A minibinder against a Bacillota phage protein

The starting design was an 89-residue minibinder that laid its third and fourth helices, and the loop between them, against a phage protein from Bacillota.

Target sequence: MLKQKTVKINGKEFTIQRIPFKSYMDMIDRHSNKYGILMKSPYIEELFKHCVINPKIKMSDFDDDFETAGKLVNEIESFLQTKVNPSSSEKESKE

Starting binder: SSAEEAAASLARLDEIERIAEAGNSTDEQAQAHYEFFERIIERLARRGHPELASGAAYQLRIRKGFPPENRDYNFKAMIKIMRKLVELQ

Backbone model:
Amino acid sequence: MLKQKTVKINGKEFTIQRIPFKSYMDMIDRHSNKYGILMKSPYIEELFKHCVINPKIKMSDFDDDFETAGKLVNEIESFLQTKVNPSSSEKESKE
Amino acid sequence: SSAEEAAASLARLDEIERIAEAGNSTDEQAQAHYEFFERIIERLARRGHPELASGAAYQLRIRKGFPPENRDYNFKAMIKIMRKLVELQ
Repeated sequence: MLKQKTVKINGKEFTIQRIPFKSYMDMIDRHSNKYGILMKSPYIEELFKHCVINPKIKMSDFDDDFETAGKLVNEIESFLQTKVNPSSSEKESKE
Repeated sequence: SSAEEAAASLARLDEIERIAEAGNSTDEQAQAHYEFFERIIERLARRGHPELASGAAYQLRIRKGFPPENRDYNFKAMIKIMRKLVELQ
């Protein structure tokens, strides 16, 4: 099962979920322009849709709070980049 | 010249791709690759493409945040982008 965690940003709680590595890479490719550069708006929209489990949000929910939206994107990206599969004798660190 | 600079950049991107395909990138090599990609992006900004450079820098930041076992995949993805950006210059 895909891992989840809850983060608190500016007094609000969000439950975020990982997606498979290939799914995330495909999301990036799908929203890249003809030069391969990421188009942030559709990328963030899809990221919120697939990786924010609770509350259900959309980009317009942050029209008066860009800081929270930016921090949430960073938390999701960091979570997706974290190693979560201990192999051999290593264990996932606290954070 | 600009043509010579582009050819040198493309040749180095080919070398980085061979290393990434072999799957044996060291931490020192990875750091050198990131610095090289950053130089390409900086040149793009100076040469009249600051919005593309900003987008490339964002994608580089995302991809270099992954742990070492993912970085050769991410180098190959960045190389495709970098070739297109070098050709714009």

The binder's Phe66, Asn70 and Tyr73 gathered around target Phe21, while its Leu52, Ile81, Lys84, Leu85 and Leu88 met the target loop at Tyr35, Gly36 and Ile37. Between these patches, binder Tyr58, Arg61 and Ile62 reached target Glu77, and binder Arg63 paired with target Asp29.

All structures here were computed, and each effect reflects a model's rating of the interface rather than a measurement. At each step, substitutions were made in the binder and judged against the template, the best design up to that point.

Step 1. Ala20Ile/Ile62Leu/Arg63Phe/Asn70His. Ala20 had no steady contact, Ile62 lay against target Tyr24, Tyr43 and Glu77, Arg63 formed a salt bridge with target Asp29, and Asn70 touched target Phe21. Predicted binding was stronger, and this became the template. Phe63 traded the salt bridge for packing on Met25, Leu62 let go of Tyr43, His70 stayed on Phe21, and Ile20 remained out of contact. Binder Gln59 gained a hydrogen bond to the target's Leu38 backbone, while binder Arg61 lost its salt bridge. Covering the hydrophobic methionine may have helped, though no substitution was tested alone.

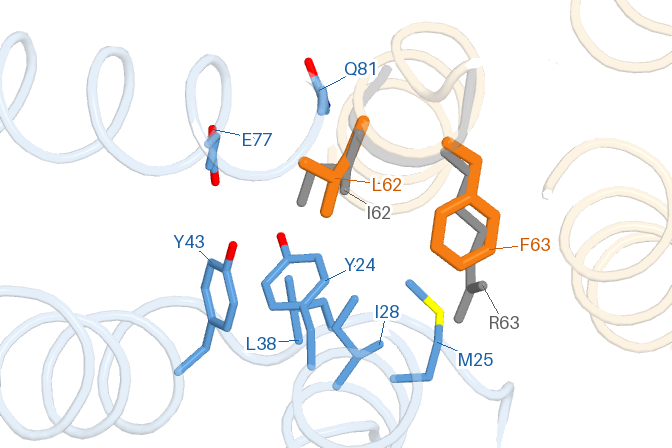
Ile62Leu and Arg63Phe near target Tyr24, Met25 and Glu77, with old side chains gray, new ones orange and target residues blue. Here and below, any dashes link polar atoms that lie close in one sampled model; the text goes by what most predictions agree on, which may be fewer bonds.

Step 2. Tyr58Phe/Gln59Arg/Leu62Phe/Glu69Val. Tyr58 hydrogen-bonded to target Glu77, Gln59 to the target backbone at Gly36 and Leu38, Leu62 rested on target Tyr24 and Glu77, and Glu69 grazed target Lys83. The variant underperformed badly in silico and could not be placed reliably. Removing the tyrosine hydroxyl while changing the glutamine may have undone the polar anchors of helix 3.

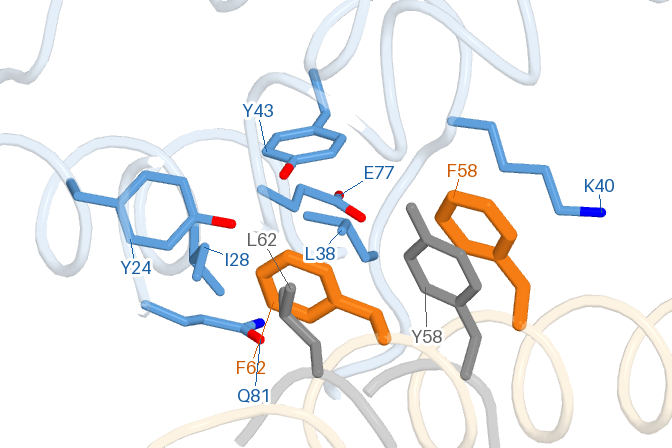
Tyr58Phe and Leu62Phe near target Tyr24, Lys40 and Glu77.

Step 3. Phe63Met/Ile81Val. Phe63 sat on target Met25, and Ile81 on target Gly36. Predicted binding was weaker. Both contacts survived, so they offer little explanation, though the shorter valine or the more flexible methionine may have fitted less snugly.

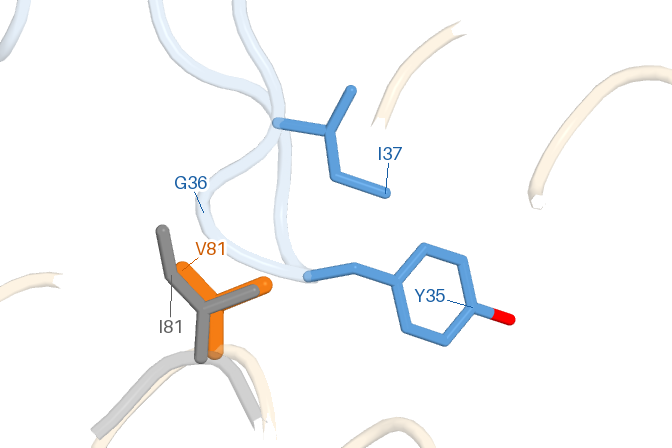
Ile81Val beside target Tyr35, Gly36 and Ile37.

Step 4. Leu52Phe/Leu62Arg/Phe66Gln/Glu69Gln. Leu52 contacted target Tyr35 and Ile37, Leu62 lay on target Tyr24 and Glu77, Phe66 nestled among target Phe21, Tyr24, Met25 and Gln81, and Glu69 brushed target Lys83. The set was predicted to impair binding severely, and no dependable complex emerged. Polar side chains at 62 and 66 probably suited this largely hydrophobic patch poorly.

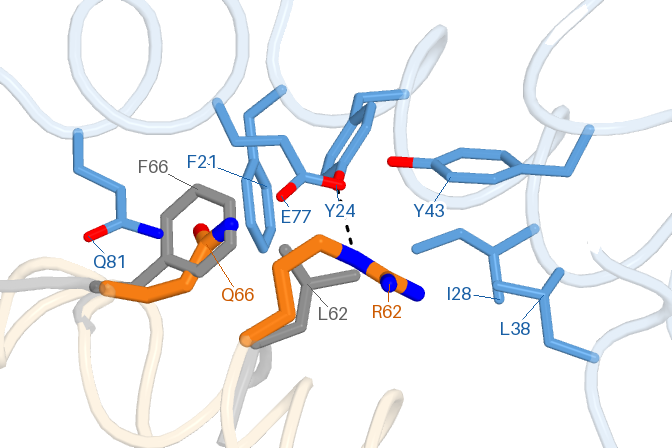
Leu62Arg and Phe66Gln near target Phe21, Tyr24 and Glu77.

Step 5. Gly55Ala/Tyr73Asn. Gly55 only skimmed target Ile37, whereas Tyr73 leaned on target Phe21 and Met25. Predicted binding was much weaker. Ala55 stayed marginal, Asn73 made no steady contact, and binder Phe66 slipped off Met25. Losing the aromatic cover is the likelier cause, though the added methyl at 55 cannot be cleared.

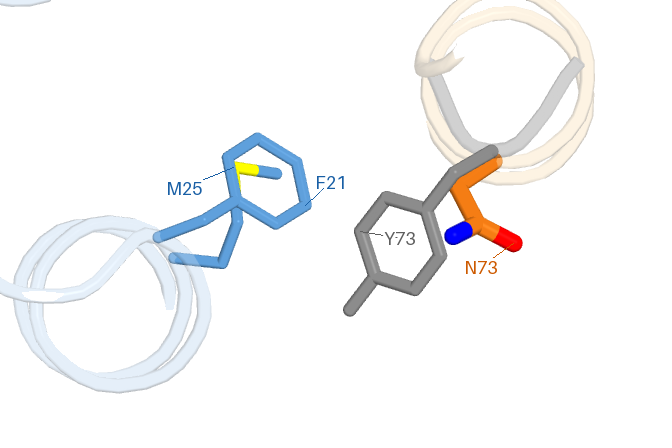
Tyr73Asn beside target Phe21 and Met25.

Step 6. Leu52Gly/Gln59Glu/Phe63Leu/Leu88Tyr. Both leucines touched target Tyr35, Gln59 bonded to the backbone of the same loop, and Phe63 covered target Met25. In silico this fell far below the template, with its placement left uncertain. Glycine removes packing and tends to loosen a helix, and glutamate cannot donate hydrogen bonds as the glutamine amide can, so either could have contributed.

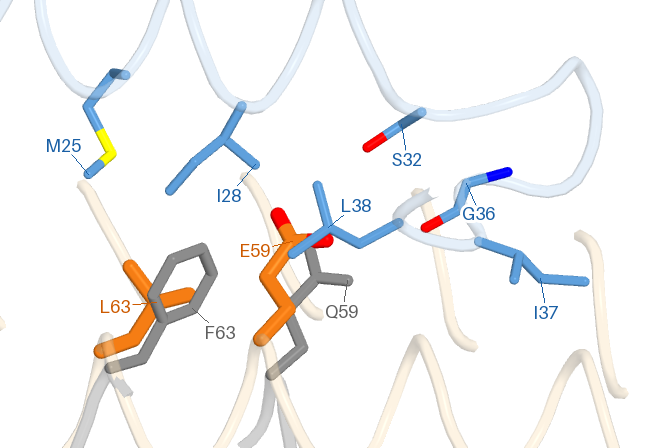
Gln59Glu and Phe63Leu near target Met25, Gly36 and Leu38.

Step 7. Asn74Leu/Ala77Arg. On helix 4, Asn74 barely reached target Phe21 and Met25, and Ala77 had no steady partner. The pair was predicted to improve binding greatly and was carried into the new template. Leu74 packed against both Phe21 and Met25, while Arg77 lay along Met25 and formed a salt bridge with target Asp29, which had lost its partner in step 1. Binder Ile81 also reached target Ile37. The gain plausibly came from filling out the hydrophobic patch and pairing the charge at its edge, in unknown shares.

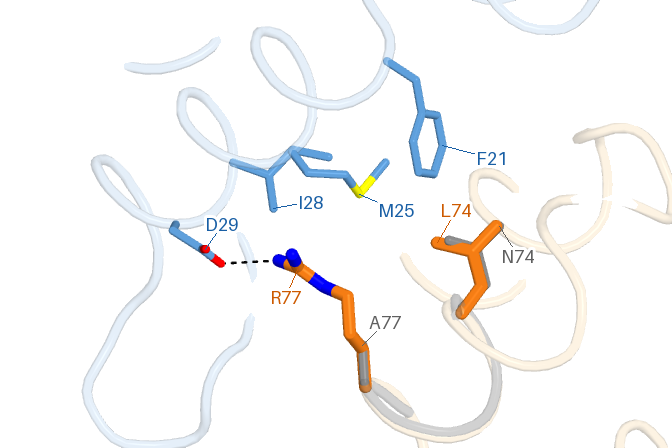
Asn74Leu and Ala77Arg near target Phe21, Met25 and Asp29.

Step 8. Glu69Gln/His70Arg. Glu69 had only a glancing contact with target Lys83, and His70 rested on target Phe21. Predicted binding was essentially unchanged, and the template was kept. Gln69 had no steady partner, Arg70 still met Phe21, and binder Phe63 came off target Met25. With asparagine, histidine and arginine all reaching Phe21, position 70 appeared fairly tolerant.

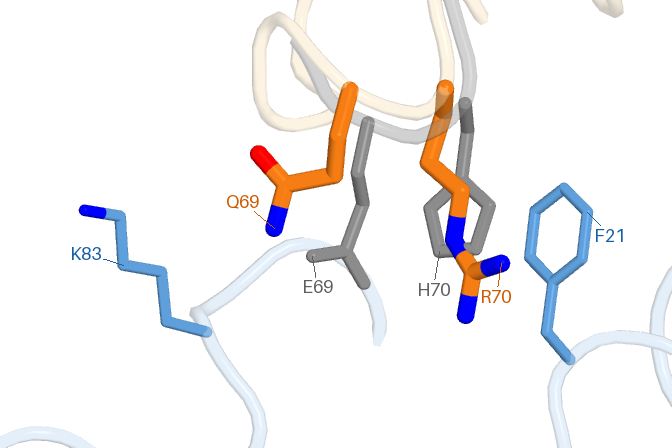
His70Arg and Glu69Gln near target Phe21 and Lys83.

Step 9. Leu85Gln/Leu88Gln. Leu85 packed against target Ile37, and Leu88 against target Tyr35. The variant underperformed in silico. Gln88 stayed on Tyr35 and Gln85 found a hydrogen bond to its backbone, but Gln85 left Ile37, and binder Lys84 lost its bond to the target's Lys34 backbone. The new polar contact apparently did not repay these losses.

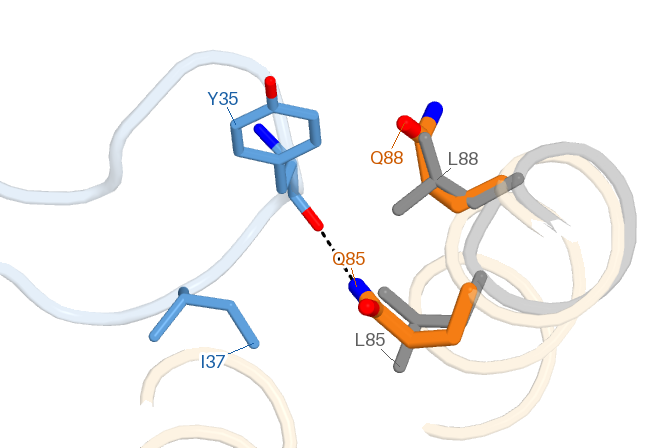
Leu85Gln and Leu88Gln beside target Tyr35 and Ile37.

Step 10. Leu62Gln/Leu88Tyr. Leu62 lay on target Glu77, its backbone bonded to target Gln81, and Leu88 met target Tyr35. These substitutions were predicted to impair binding. Yet Gln62 added hydrogen bonds to Glu77 and Gln81, and Tyr88 held on to Tyr35. The contacts do not explain the decline, though stripping water from an amide can cost more than its new bonds return.

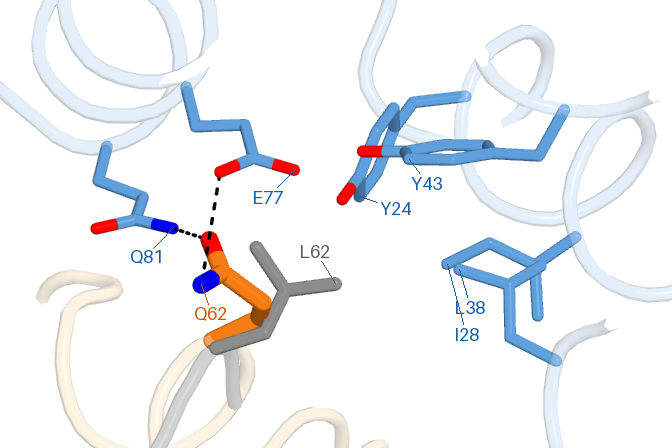
Leu62Gln near target Tyr24, Glu77 and Gln81.

Step 11. Leu52Val/Tyr58Leu/Gln59Trp/Leu85Phe. Leu52 and Leu85 both touched target Ile37, Tyr58 engaged target Lys40 and Glu77, and Gln59 held the target loop's backbone. Predicted binding was far weaker, with no trustworthy arrangement of the chains. Leucine cannot replace the tyrosine's hydrogen bond, and the added rings may have crowded the loop.

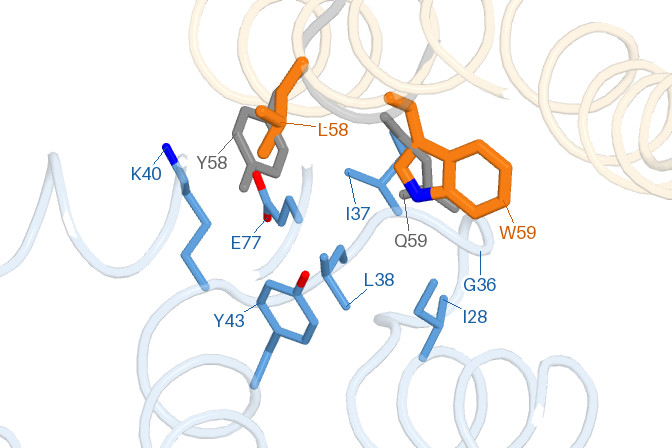
Gln59Trp and Tyr58Leu near target Gly36, Leu38 and Glu77, with the variant laid onto the earlier design's pose.

Step 12. Leu62Glu/Phe66Val/Arg77Ala/Leu88Asn. Leu62 touched target Glu77, Phe66 lay among target Phe21, Tyr24 and Gln81, Arg77 paired with target Asp29, and Leu88 met target Tyr35. The design underperformed heavily in silico, and its docking was unresolved. It presumably set an acid beside Glu77 while giving up both an aromatic ring and the salt bridge.

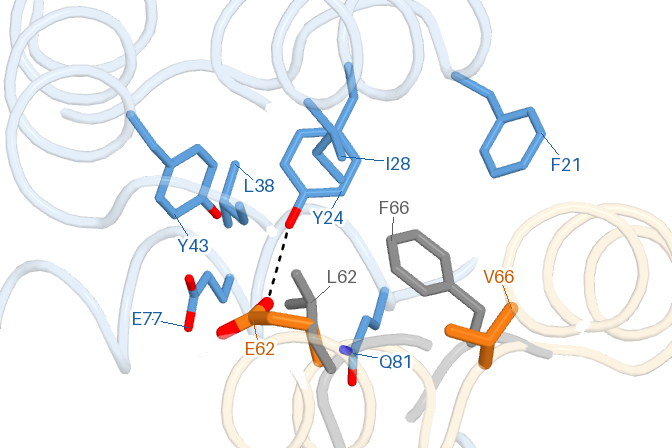
Leu62Glu and Phe66Val near target Phe21, Tyr24 and Glu77.

Step 13. Leu52Glu/Tyr58Phe/Arg61Tyr/Lys84His. Leu52 and Lys84 lay against target Tyr35, Lys84 also bonding to the target's Lys34 backbone; Tyr58 bonded to target Glu77, and Arg61 grazed target Gln81. Predicted binding dropped sharply. Phe58 packed on target Leu38, Lys40 and Tyr43 but could not bond to Glu77. Glu52 left Tyr35, His84 lost the backbone bond, and Tyr61 had no steady contact. Binder Ala56 and Ile81 also came off target Ile37, suggesting a looser hold on the whole loop.

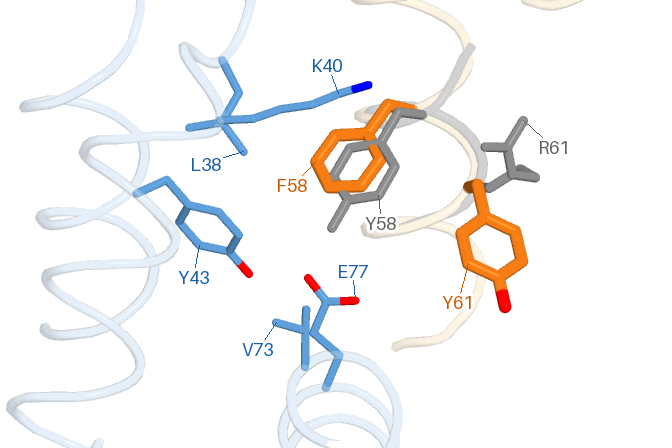
Tyr58Phe and Arg61Tyr near target Lys40, Tyr43 and Glu77.

Step 14. Tyr73Trp/Leu88Ala. Tyr73 spanned target Phe21 and Met25, and Leu88 rested on target Tyr35. Binding was computed to be weaker. Trp73 kept only Phe21, Ala88 hardly reached Tyr35, and binder Phe63 shifted from target Met25 to Ile28. Thinner cover on Met25 and Tyr35 may have outweighed new packing elsewhere.

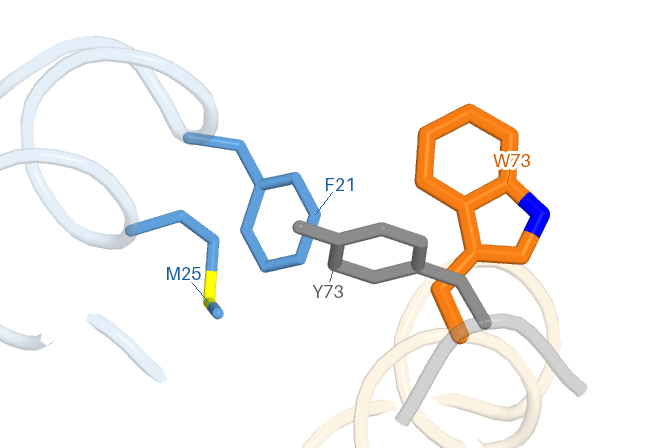
Tyr73Trp beside target Phe21 and Met25.

Step 15. Tyr58His/Glu69Leu/Ile81Val/Leu85Arg. Tyr58 bonded to target Glu77, Glu69 skirted target Lys83, and Ile81 and Leu85 shared target Ile37. A large loss of binding was predicted, and the model found no convincing complex. Histidine may be too short to reach Glu77, and arginine a poor neighbour for the hydrophobic Ile37.

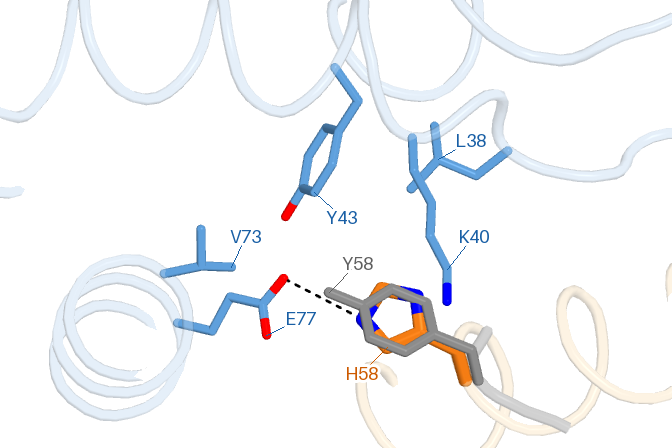
Tyr58His near target Lys40, Tyr43 and Glu77.

Step 16. Leu62Tyr/Leu88Phe. Leu62 sat against target Glu77, and Leu88 against target Tyr35. Predicted binding was much weaker. Tyr62 nevertheless packed on target Tyr24, Glu77 and Gln81 and bonded to the Glu77 backbone, while Phe88 kept Tyr35. Nothing in these contacts accounts for the loss; the larger rings may have strained the fit.

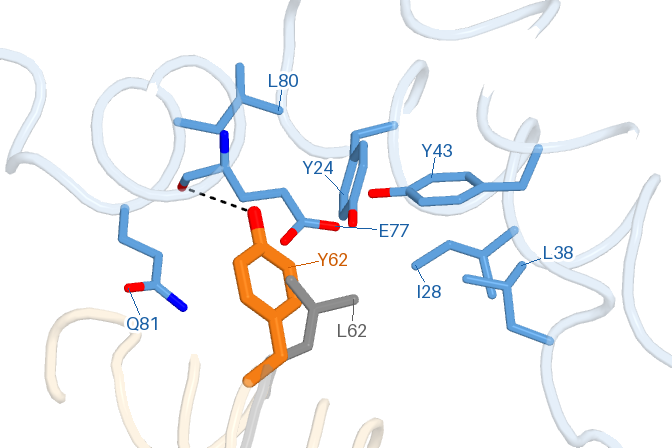
Leu62Tyr near target Tyr24, Glu77 and Gln81.

Step 17. Leu62Pro/Glu69Asn/His70Asn/Arg77Met. Leu62 bonded through its backbone to target Gln81, Glu69 brushed target Lys83, His70 touched target Phe21, and Arg77 paired with target Asp29. The variant did far worse in silico and had no reliable position on the target. Proline probably distorted helix 3, and methionine cannot form the salt bridge.

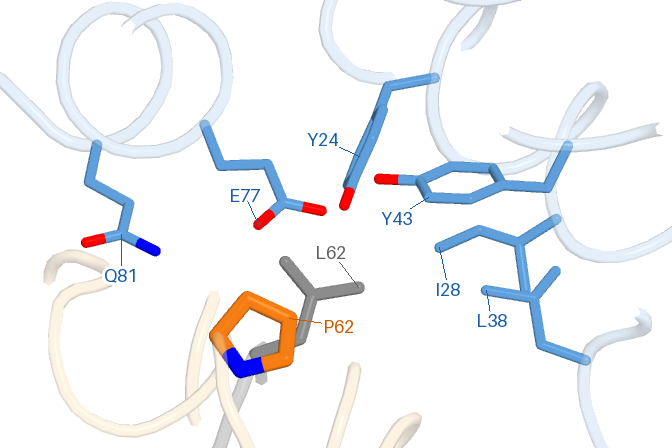
Leu62Pro near target Tyr24, Glu77 and Gln81.

Step 18. Leu62Trp/Gly65Thr/Arg77Phe/Ile81Val. Leu62 and, faintly, Gly65 contacted target Gln81, Arg77 engaged target Met25 and Asp29, and Ile81 met target Gly36 and Ile37. The combination was predicted to impair binding greatly, leaving the pose in doubt. Extra bulk near Gln81 and the loss of the charge pair are both plausible causes.

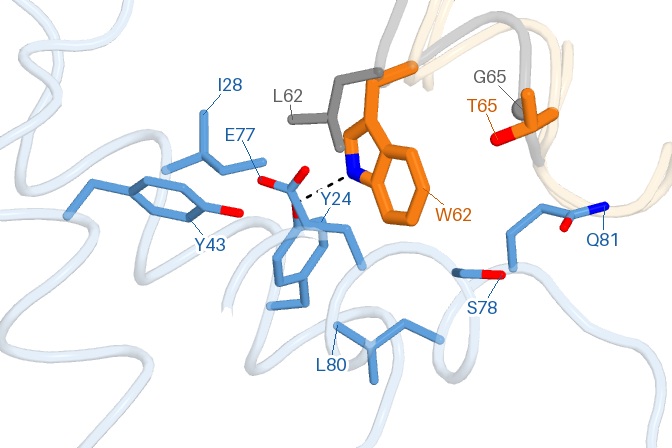
Leu62Trp and Gly65Thr near target Tyr24, Glu77 and Gln81.

The best design was the template from step 7, carrying Ala20Ile/Ile62Leu/Arg63Phe/Asn70His/Asn74Leu/Ala77Arg. Its interface was modelled confidently, and its predicted binding was far stronger than that of the starting design.

Final binder: SSAEEAAASLARLDEIERIIEAGNSTDEQAQAHYEFFERIIERLARRGHPELASGAAYQLRLFKGFPPEHRDYLFKRMIKIMRKLVELQ

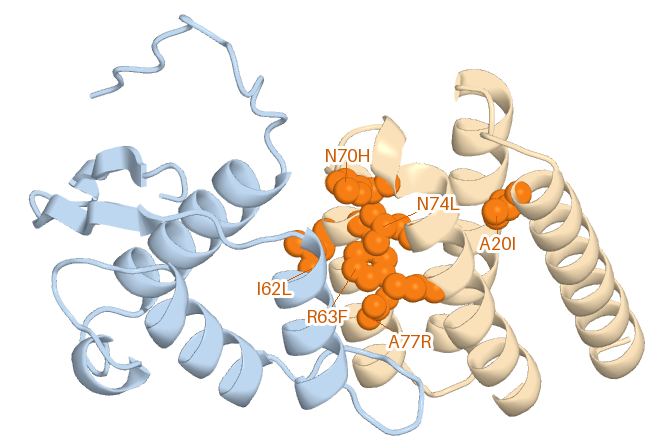
The whole final complex, with the target pale blue, the binder pale orange and side chains that differ from the start as orange spheres.

The predictions favor hydrophobic cover over target Phe21 and Met25, from aromatic rings at binder positions 63, 66 and 73 and leucine at 74, with Arg77 reaching target Asp29 at the edge. Binder position 70 seems to allow more freedom. Along helix 3, they favor Tyr58 for its bond to target Glu77, Gln59 for the target's loop backbone, and a medium-sized aliphatic residue at 62. Around target Tyr35 and Ile37, they favor leucines at binder positions 52, 85 and 88, isoleucine at 81, and Lys84 bonded to the target's Lys34 backbone.

They argue against polar, charged, aromatic or proline residues at binder position 62, against removing the Tyr58 hydroxyl, and against shrinking the hydrophobic side chains or making them polar. Because substitutions always came in groups, these preferences are inferences, and extra contacts alone did not guarantee stronger predicted binding.